A binder for this site on the DUF5050 domain-containing protein of Heyndrickxia sporothermodurans must cover scattered aromatic and aliphatic side chains while satisfying the charged and polar groups between them. The design examined here is a 93-residue minibinder. All structures and binding changes are computed, reflecting how a predictive model rates each variant's interface, and none is measured.

Target sequence: MKRKYLIILASILFLFGCSQKEKTNSKVRPSSTENEIVLLQSNLLEKTSKLEYYNYNLKKMSTTKINANGLEQIIPLKEKKILIPGSYNSELIHISSNKVDIEESRYPSPLSIIPYNDGEITLYNYDEKGDINFYTYQFVRENKKIWTKRFEGVPFLIRKYDDNLFVYIKDMKTNDESSSYSLMIIDLKRGTVDKKINIHGAYIATEILKKKNYIYISLVDTNNSNSFVIRYTNGTWKEKRIKIKETGIVKMFMDNEYFYTLHYKENNTLLVKHSKNLDRDIKIVKIKKGISNPILDTEKNILFYTYVKNDKQTYLASYNINQNKEKNSVKVSGSIQDIVLIKDIQQ

Starting binder sequence: MKDIKVKVPKEGEDEDEFEVTLNVIVWKPLKEKILEKLDQIEEVLLEKVKDEEKEKVRKTFDELFEEVEKVEGIGLIEKRIKVKQKGKAQFSF

Here is the predicted structure of the unmutated complex.
Amino acid sequence: MKRKYLIILASILFLFGCSQKEKTNSKVRPSSTENEIVLLQSNLLEKTSKLEYYNYNLKKMSTTKINANGLEQIIPLKEKKILIPGSYNSELIHISSNKVDIEESRYPSPLSIIPYNDGEITLYNYDEKGDINFYTYQFVRENKKIWTKRFEGVPFLIRKYDDNLFVYIKDMKTNDESSSYSLMIIDLKRGTVDKKINIHGAYIATEILKKKNYIYISLVDTNNSNSFVIRYTNGTWKEKRIKIKETGIVKMFMDNEYFYTLHYKENNTLLVKHSKNLDRDIKIVKIKKGISNPILDTEKNILFYTYVKNDKQTYLASYNINQNKEKNSVKVSGSIQDIVLIKDIQQ
Amino acid sequence: MKDIKVKVPKEGEDEDEFEVTLNVIVWKPLKEKILEKLDQIEEVLLEKVKDEEKEKVRKTFDELFEEVEKVEGIGLIEKRIKVKQKGKAQFSF
Repeated sequence: MKRKYLIILASILFLFGCSQKEKTNSKVRPSSTENEIVLLQSNLLEKTSKLEYYNYNLKKMSTTKINANGLEQIIPLKEKKILIPGSYNSELIHISSNKVDIEESRYPSPLSIIPYNDGEITLYNYDEKGDINFYTYQFVRENKKIWTKRFEGVPFLIRKYDDNLFVYIKDMKTNDESSSYSLMIIDLKRGTVDKKINIHGAYIATEILKKKNYIYISLVDTNNSNSFVIRYTNGTWKEKRIKIKETGIVKMFMDNEYFYTLHYKENNTLLVKHSKNLDRDIKIVKIKKGISNPILDTEKNILFYTYVKNDKQTYLASYNINQNKEKNSVKVSGSIQDIVLIKDIQQ
Repeated sequence: MKDIKVKVPKEGEDEDEFEVTLNVIVWKPLKEKILEKLDQIEEVLLEKVKDEEKEKVRKTFDELFEEVEKVEGIGLIEKRIKVKQKGKAQFSF
């Protein structure tokens, strides 16, 4: 069988973090109080990878060995199941109750998996016609193909809200200094592009959040690190631009009441708590280091992250936002590719 | 990094030429982590290309490493390279 193209995948270390929002979980580990932090360790040059599971006090509870490499993303599912797209080897990795199943993906190079309606949308770095600008999206439910589509644009950031997939895309032309960015909005029931909104400039989207009837996109200017949020009214797509005072925005979080933005400033990280309309800074937290894999638990006011010291040793850490204090810091080994929270449902 | 794409030669071409495209987002505090990943990707590419293409790959990645080191806040670096693959093995990354 001829392959239409050879696919080499690279993932942005921080732009594809899947926010864990689901409350339905089965235990992956023996009883802990409630919640787990899951680290993915993987290296292209090694034959195996692993997941490490930590409690909120950063004690290691368990490890899952995975006989695959080149893994970059953890997709938490209901009942504490885990999916991992194996883009470099065209694999899908299913983890449940300490069982690891590795299967061949339906197309080469799965980049991302988005749970939807008891099925999954899988994004592949593959195009049946061999066009470098096109990617394959497929919705599968109950082992049945619901739709398969090819859409144009390199996906930099992907978020699902309700029945819509929001994709920040870059158009890569074959000769080209003339790339452009757009927000592509896909109706997941039909697999159709409902809207494509051009976003002109050298901007990188760092987060997409939905709050009430608005879509918020955080953006950073690659020329000067200036930061802003575009708010779109869902449906009309009327835009409002909101300037963010601090430069270097890399992530945005929210709860019911507040927005939080995270910024890289020199060798420091700032976390800014904002009013509900992003119009007032309420609190600024300064962490005197560069961090990776930031995840904010807004209910507990704890920021989890990884960082590297001068000895090239990686650490997993927790930071109490209210106390302005790093609560725990523990050594971890290997190349950390992703971190997610898996929360228990209170019963 | 978002994507490395390879263009497969069309029917009627005798060469196993492919194009690698790298889109690298660089944050100054994360340079070492990004360089480590790029080093891994370079090593995998060197295994897959013909021997006569290896210097081209090394030179392209040396330029990429220099561009990453020059980033002072945030940067987006795009690199493209056309190379010929070794043997008949199909590549999937």

In the starting model, binder Trp27 sits among target Thr206, Val220, Ile249, Val250 and Tyr264. Other binder strand residues cover target Phe156 and Ile204, and the first helix lies against target Leu44 and Leu45. Each trial edits the parent sequence, meaning the best binder so far.

Trial 1 puts lysine in place of Ala89, a loop residue with no lasting target contact. Predicted binding is unchanged. The lysine also finds no partner, although the binder shifts and its Val44 meets target Tyr88.

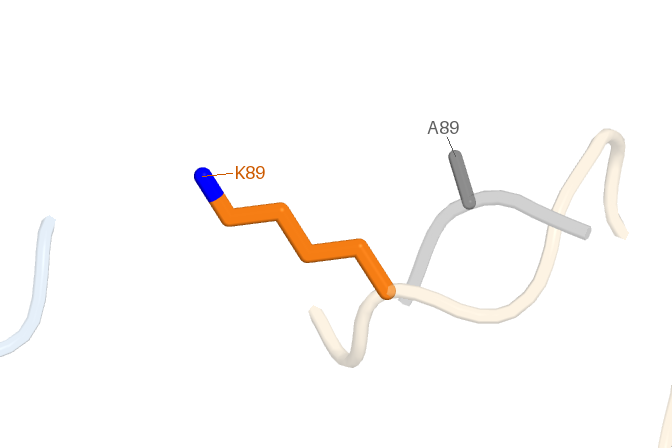
Lysine (orange) in place of Ala89 (gray), with no target residue (blue in the close-ups) near enough to draw. Here and below, any dashes link polar atoms that lie close in one sampled model; the text goes by what most predictions agree on, which may be fewer bonds.

Trial 2 tests alanine in place of Leu76, which rests on target Phe156 from the third strand. Predicted affinity stays about the same. Alanine only grazes target Ile204 and Thr222, so the leucine's bulk appears dispensable in this parent.

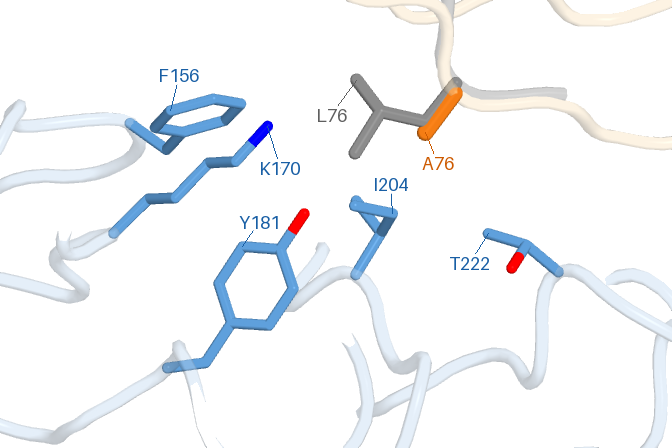
Alanine in place of Leu76, with target Phe156, Ile204 and Thr222.

Trial 3 combines arginine in place of Lys5, an unengaged first-strand residue, with tyrosine in place of Trp27, in its largely nonpolar pocket. The modelled interface holds level. Tyrosine keeps only target Val250 and Tyr264, while arginine lies against target Leu111 and Val154 and hydrogen bonds to the Pro155 backbone. A gain may offset a loss, but neither edit is isolated.

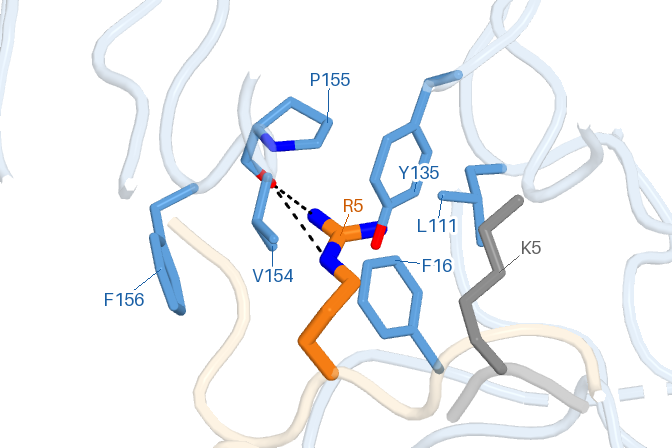
Arginine in place of Lys5, with the old binder overlaid on the new pose, near target Leu111, Val154 and Pro155.

Trial 4 makes two loop edits: glycine in place of Asp3, which has no steady partner, and arginine in place of Leu30, which touches target Tyr264. Predicted binding is unchanged. Arginine retains that contact, reaches target Gly290 and Ile291, and hydrogen bonds to target Thr269 and the Ile291 backbone. The cost of desolvating its charge may cancel these additions.

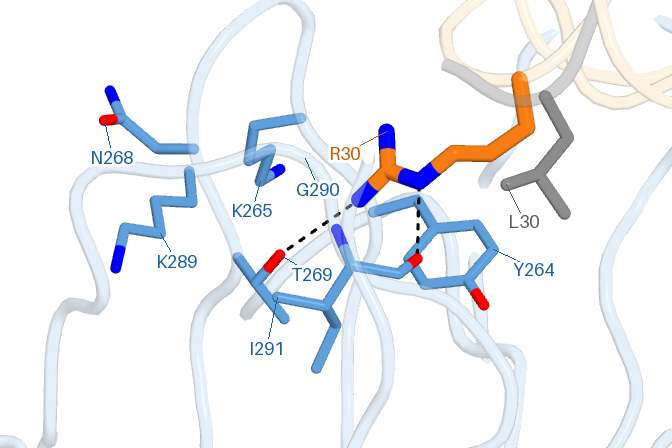
Arginine in place of Leu30, with target Tyr264, Thr269, Gly290 and Ile291.

Trial 5 introduces tyrosine in place of Ile4, a first-strand residue without persistent contacts. The edit is computed to be neutral. The ring merely brushes target Glu72 and Asn125, probably too lightly to matter.

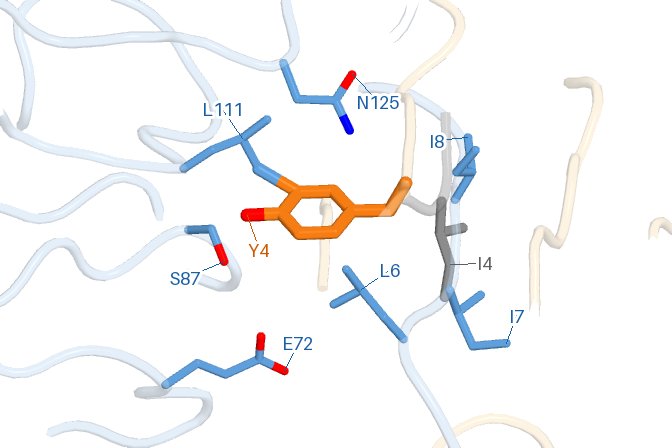
Tyrosine in place of Ile4, with the old binder overlaid on the new pose, near target Glu72 and Asn125.

In trial 6, methionine stands in place of the terminal Phe93, which leans on target Tyr88. Predicted affinity holds steady. Methionine only skims target Ser109, suggesting that the aromatic pairing contributes little here.

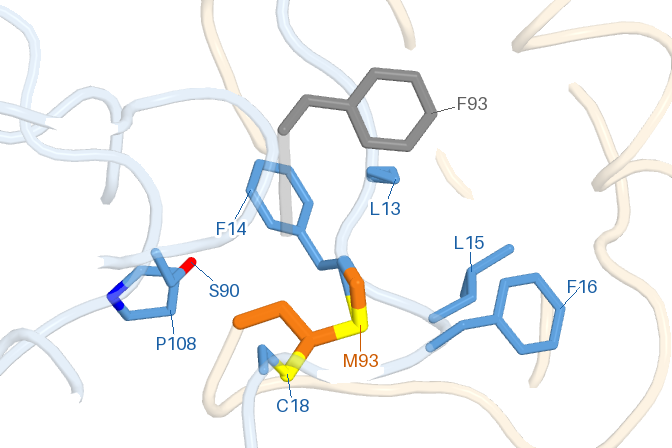
Methionine in place of Phe93, with the old binder overlaid on the new pose, near target Phe14, Ser90 and Pro108.

Trial 7 puts asparagine in place of Lys37, a first-helix residue that touches target Leu44, forms a salt bridge with Glu72 and hydrogen bonds to Gln337. Predicted binding is unchanged. Only the bond to target Gln337 survives, so the salt bridge seems unnecessary, as is common for charge pairs that compete with water.

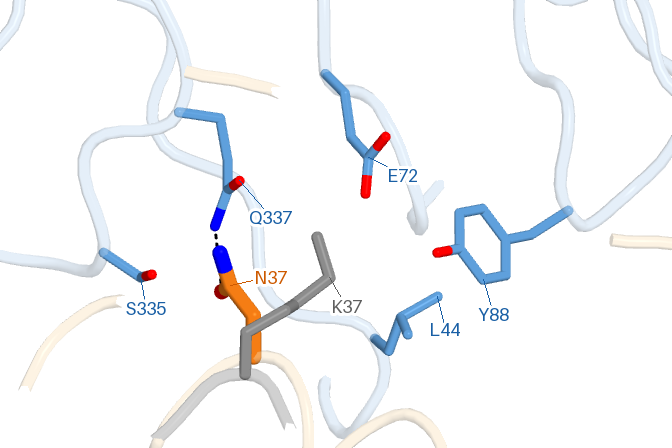
Asparagine in place of Lys37, with target Leu44, Glu72 and Gln337.

Trial 8 pairs valine in place of Lys2, an unengaged loop residue, with threonine in place of Gln40. This first-helix glutamine lies across target Leu44 and Leu45 and hydrogen bonds to the Leu44 backbone. The modelled interface deteriorates sharply, and the edits are dropped. Valine finds no partner, and threonine reaches only target Leu45. As the binder shifts, its Asn23 and Lys37 lose their hydrogen bonds to target Lys170 and Gln337. A short, branched threonine probably cannot reach the target backbone and suits a helix less well, although the valine may share responsibility.

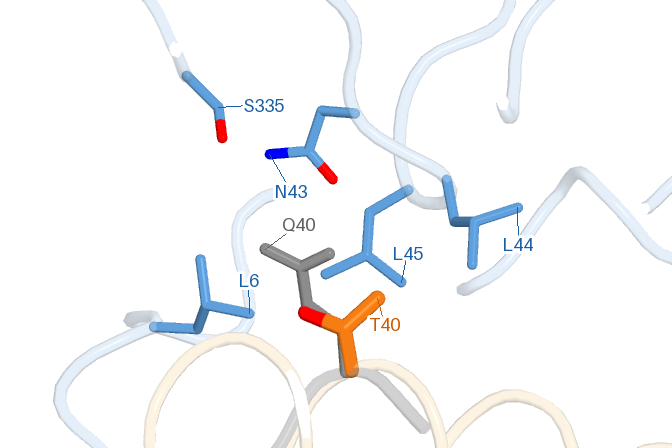
Threonine in place of Gln40, with target Asn43, Leu44 and Leu45.

Trial 9 tests glycine in place of Lys2 and isoleucine in place of first-strand Val8, neither of which steadily touches the target. The pair is computed to be neutral. Glycine stays free, and isoleucine just brushes target Asn125. This tolerance for losing Lys2 points toward the threonine as the likelier cause in trial 8.

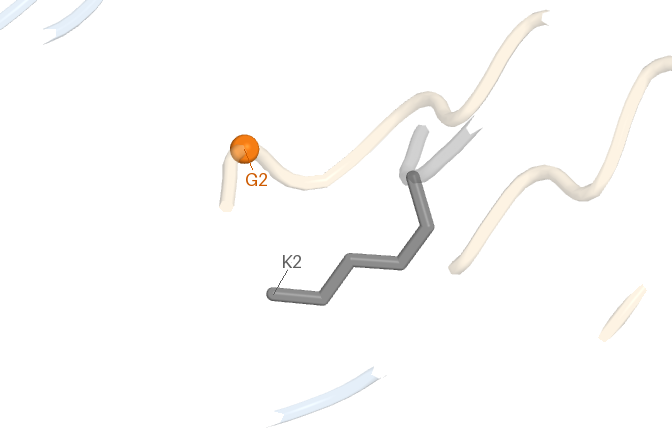
Glycine in place of Lys2, with the old binder overlaid on the new pose and no target residue near enough to draw.

Trial 10 sets tryptophan in place of Arg80, which grazes target Met172 from the third strand. Predicted affinity remains similar. The indole makes no lasting contact, and although binder Val44, Lys48 and Phe91 settle against target Tyr88, that packing brings no evident benefit.

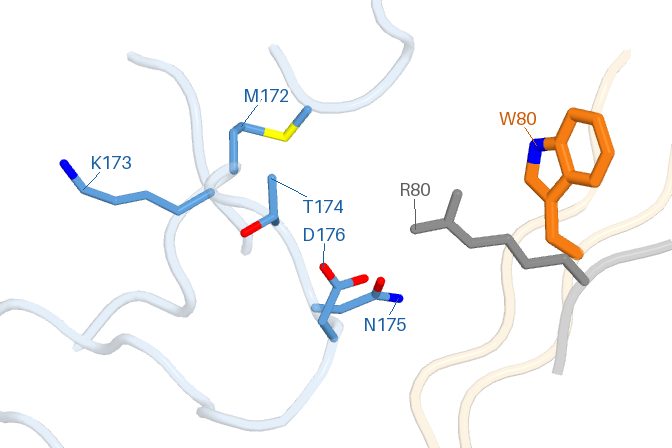
Tryptophan in place of Arg80, with target Met172 through Asp176.

Trial 11 puts proline in place of the unengaged loop residue Asp3. Predicted binding is unchanged, and the starting design remains the parent sequence. Proline, like glycine earlier, makes no steady contact, suggesting that flexibility here matters little.

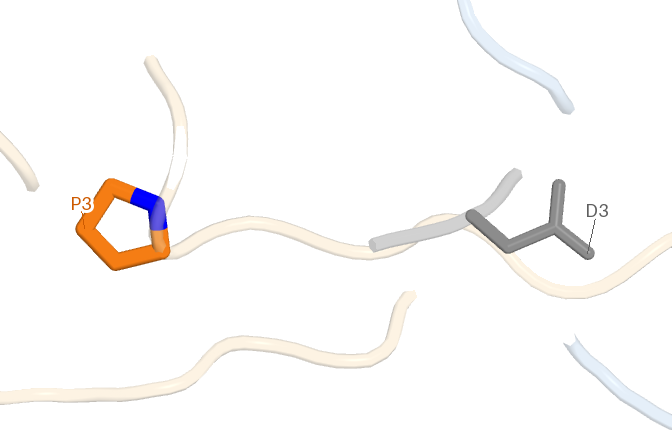
Proline in place of Asp3, with the old binder overlaid on the new pose and no target residue near enough to draw.

Trial 12 introduces histidine in place of Pro9, a first-strand residue with no steady partner. The edit is predicted to boost binding and enters the parent sequence. Histidine rests against target Ile132, and the binder shifts, its Phe93 trading contact with target Tyr88 for a backbone hydrogen bond to target Ser87. The new packing may help, as may relieving the strand of proline's backbone constraint. Binder Val44 also meets target Tyr88, but it does so in several neutral trials too.

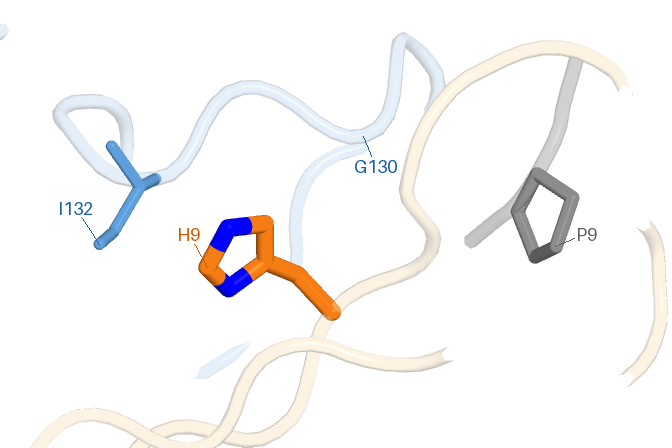
Histidine in place of Pro9, with the old binder overlaid on the new pose, near target Gly130 and Ile132.

Trial 13 combines phenylalanine in place of Lys5, which now lies against target Pro155 and Phe156, with alanine in place of third-strand Gly75, which grazes target Ile204. Predicted affinity increases, and both edits are carried forward. Phenylalanine contacts target Val154 and Phe156, alanine brushes target Thr222, and binder Glu36 gains a hydrogen bond to target Ser335. An aromatic ring plausibly suits this nonpolar patch better than a charged chain, but alanine could also help by steadying its strand.

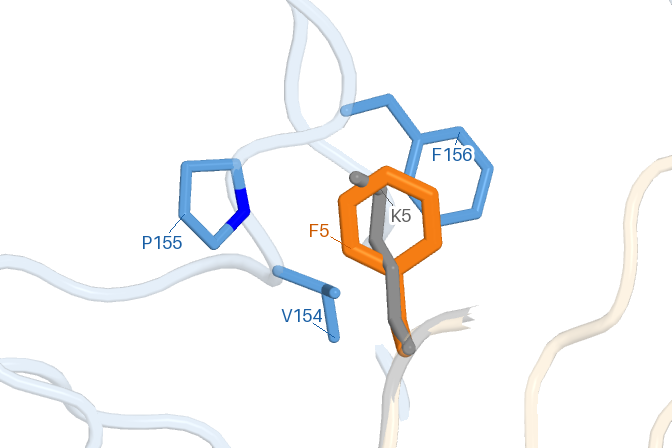
Phenylalanine in place of Lys5, with target Val154, Pro155 and Phe156.

Trial 14 tests leucine in place of His9, the partner of target Ile132, and asparagine in place of Gly73, a loop residue skimming target Ser225. The modelled interface is no better or worse. Leucine covers target Gly130, Asp131 and Ile132, while asparagine sits more closely on target Ser225. The earlier gain therefore seems not to require histidine specifically.

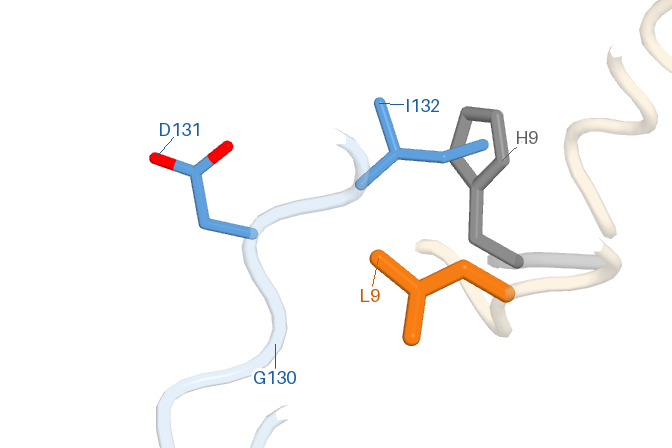
Leucine in place of His9, with target Gly130, Asp131 and Ile132.

Trial 15 puts arginine in place of Lys10, a loop residue in glancing contact with target Gly130. The edit is computed to be neutral. Arginine preserves the charge and finds no stable partner, consistent with a peripheral position.

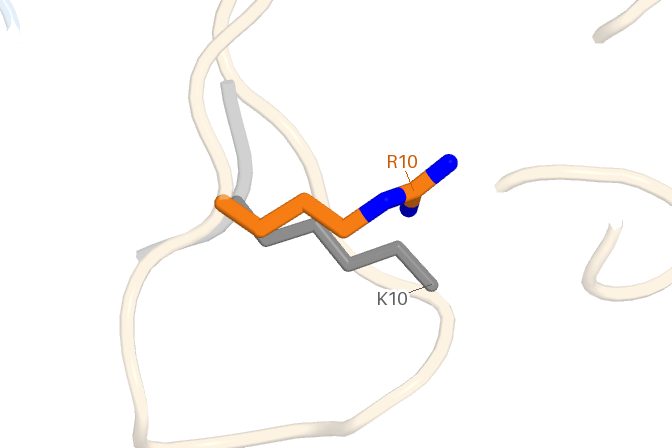
Arginine in place of Lys10, with no target residue near enough to draw.

Trial 16 sets tyrosine in place of first-strand Val6, whose backbone hydrogen bonds to target Asn125. Predicted binding is unchanged. The bond persists, presumably because it needs no particular side chain, and the ring adds contact with target Tyr88 to no apparent advantage.

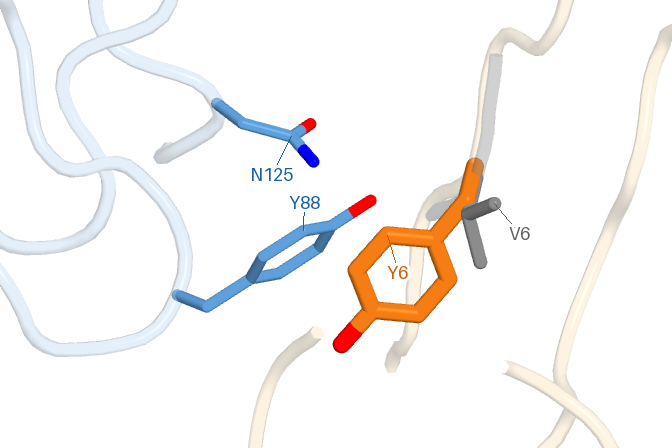
Tyrosine in place of Val6, with target Tyr88 and Asn125.

Trial 17 combines histidine in place of Val6, bonded to target Asn125, with glutamine in place of Lys10, beside target Gly130. Predicted affinity stays level, and the parent sequence stands. Histidine keeps the backbone bond and touches target Tyr88, while glutamine is unengaged. Binder Val44 leaves target Tyr88 and the binder's tail loses its bonds to target Ser87, so these contacts appear replaceable.

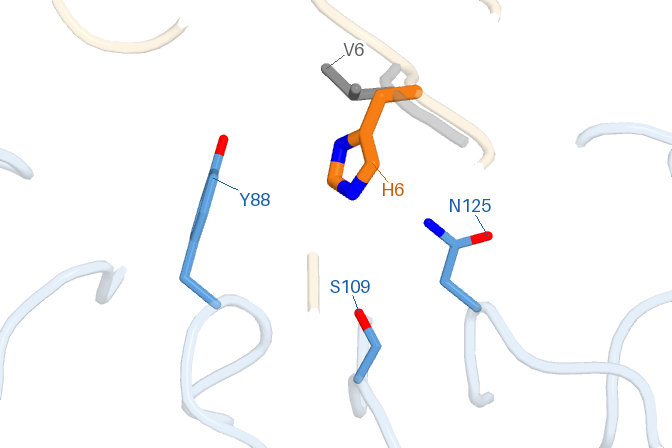
Histidine in place of Val6, with target Tyr88, Ser109 and Asn125.

The best design comes from trial 13 and carries phenylalanine in place of Lys5, histidine in place of Pro9 and alanine in place of Gly75. Predicted binding is greatly improved over the start, and the interface is modelled with confidence.

Final binder sequence: MKDIFVKVHKEGEDEDEFEVTLNVIVWKPLKEKILEKLDQIEEVLLEKVKDEEKEKVRKTFDELFEEVEKVEGIALIEKRIKVKQKGKAQFSF

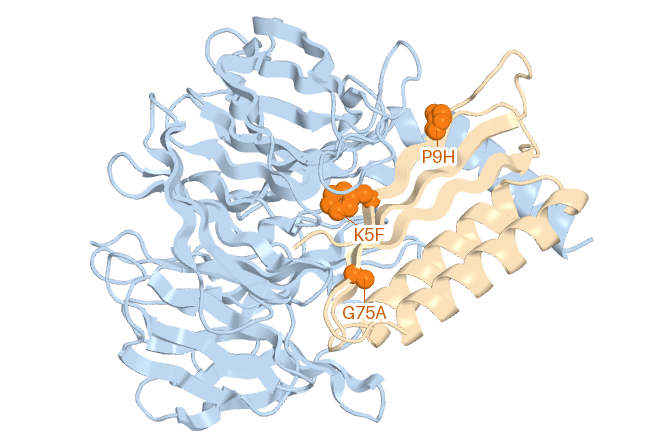
The whole final complex, with the target pale blue, the binder pale orange and side chains that differ from the start as orange spheres.

The predictions favor a binder whose first strand engages the target, with phenylalanine at position 5 against target Val154 and Phe156 (tested only alongside Ala75) and histidine or leucine, rather than proline, at position 9 against target Ile132. They also favor keeping a long, hydrogen-bonding glutamine at position 40, across target Leu44 and Leu45. The rest of the modelled interface uses an aromatic residue at 27 against target Val250 and Tyr264, nonpolar residues at 74 and 76 near target Ile204, and binder Asn23 and Glu78 as polar partners for target Lys170, although positions 23, 74 and 78 are untested.

The main change to avoid is a short, branched residue at 40, with the caveat that threonine is tested only together with valine at 2. Extra packing on target Tyr88 and substitutions at loosely engaged loop positions bring no predicted gain by themselves.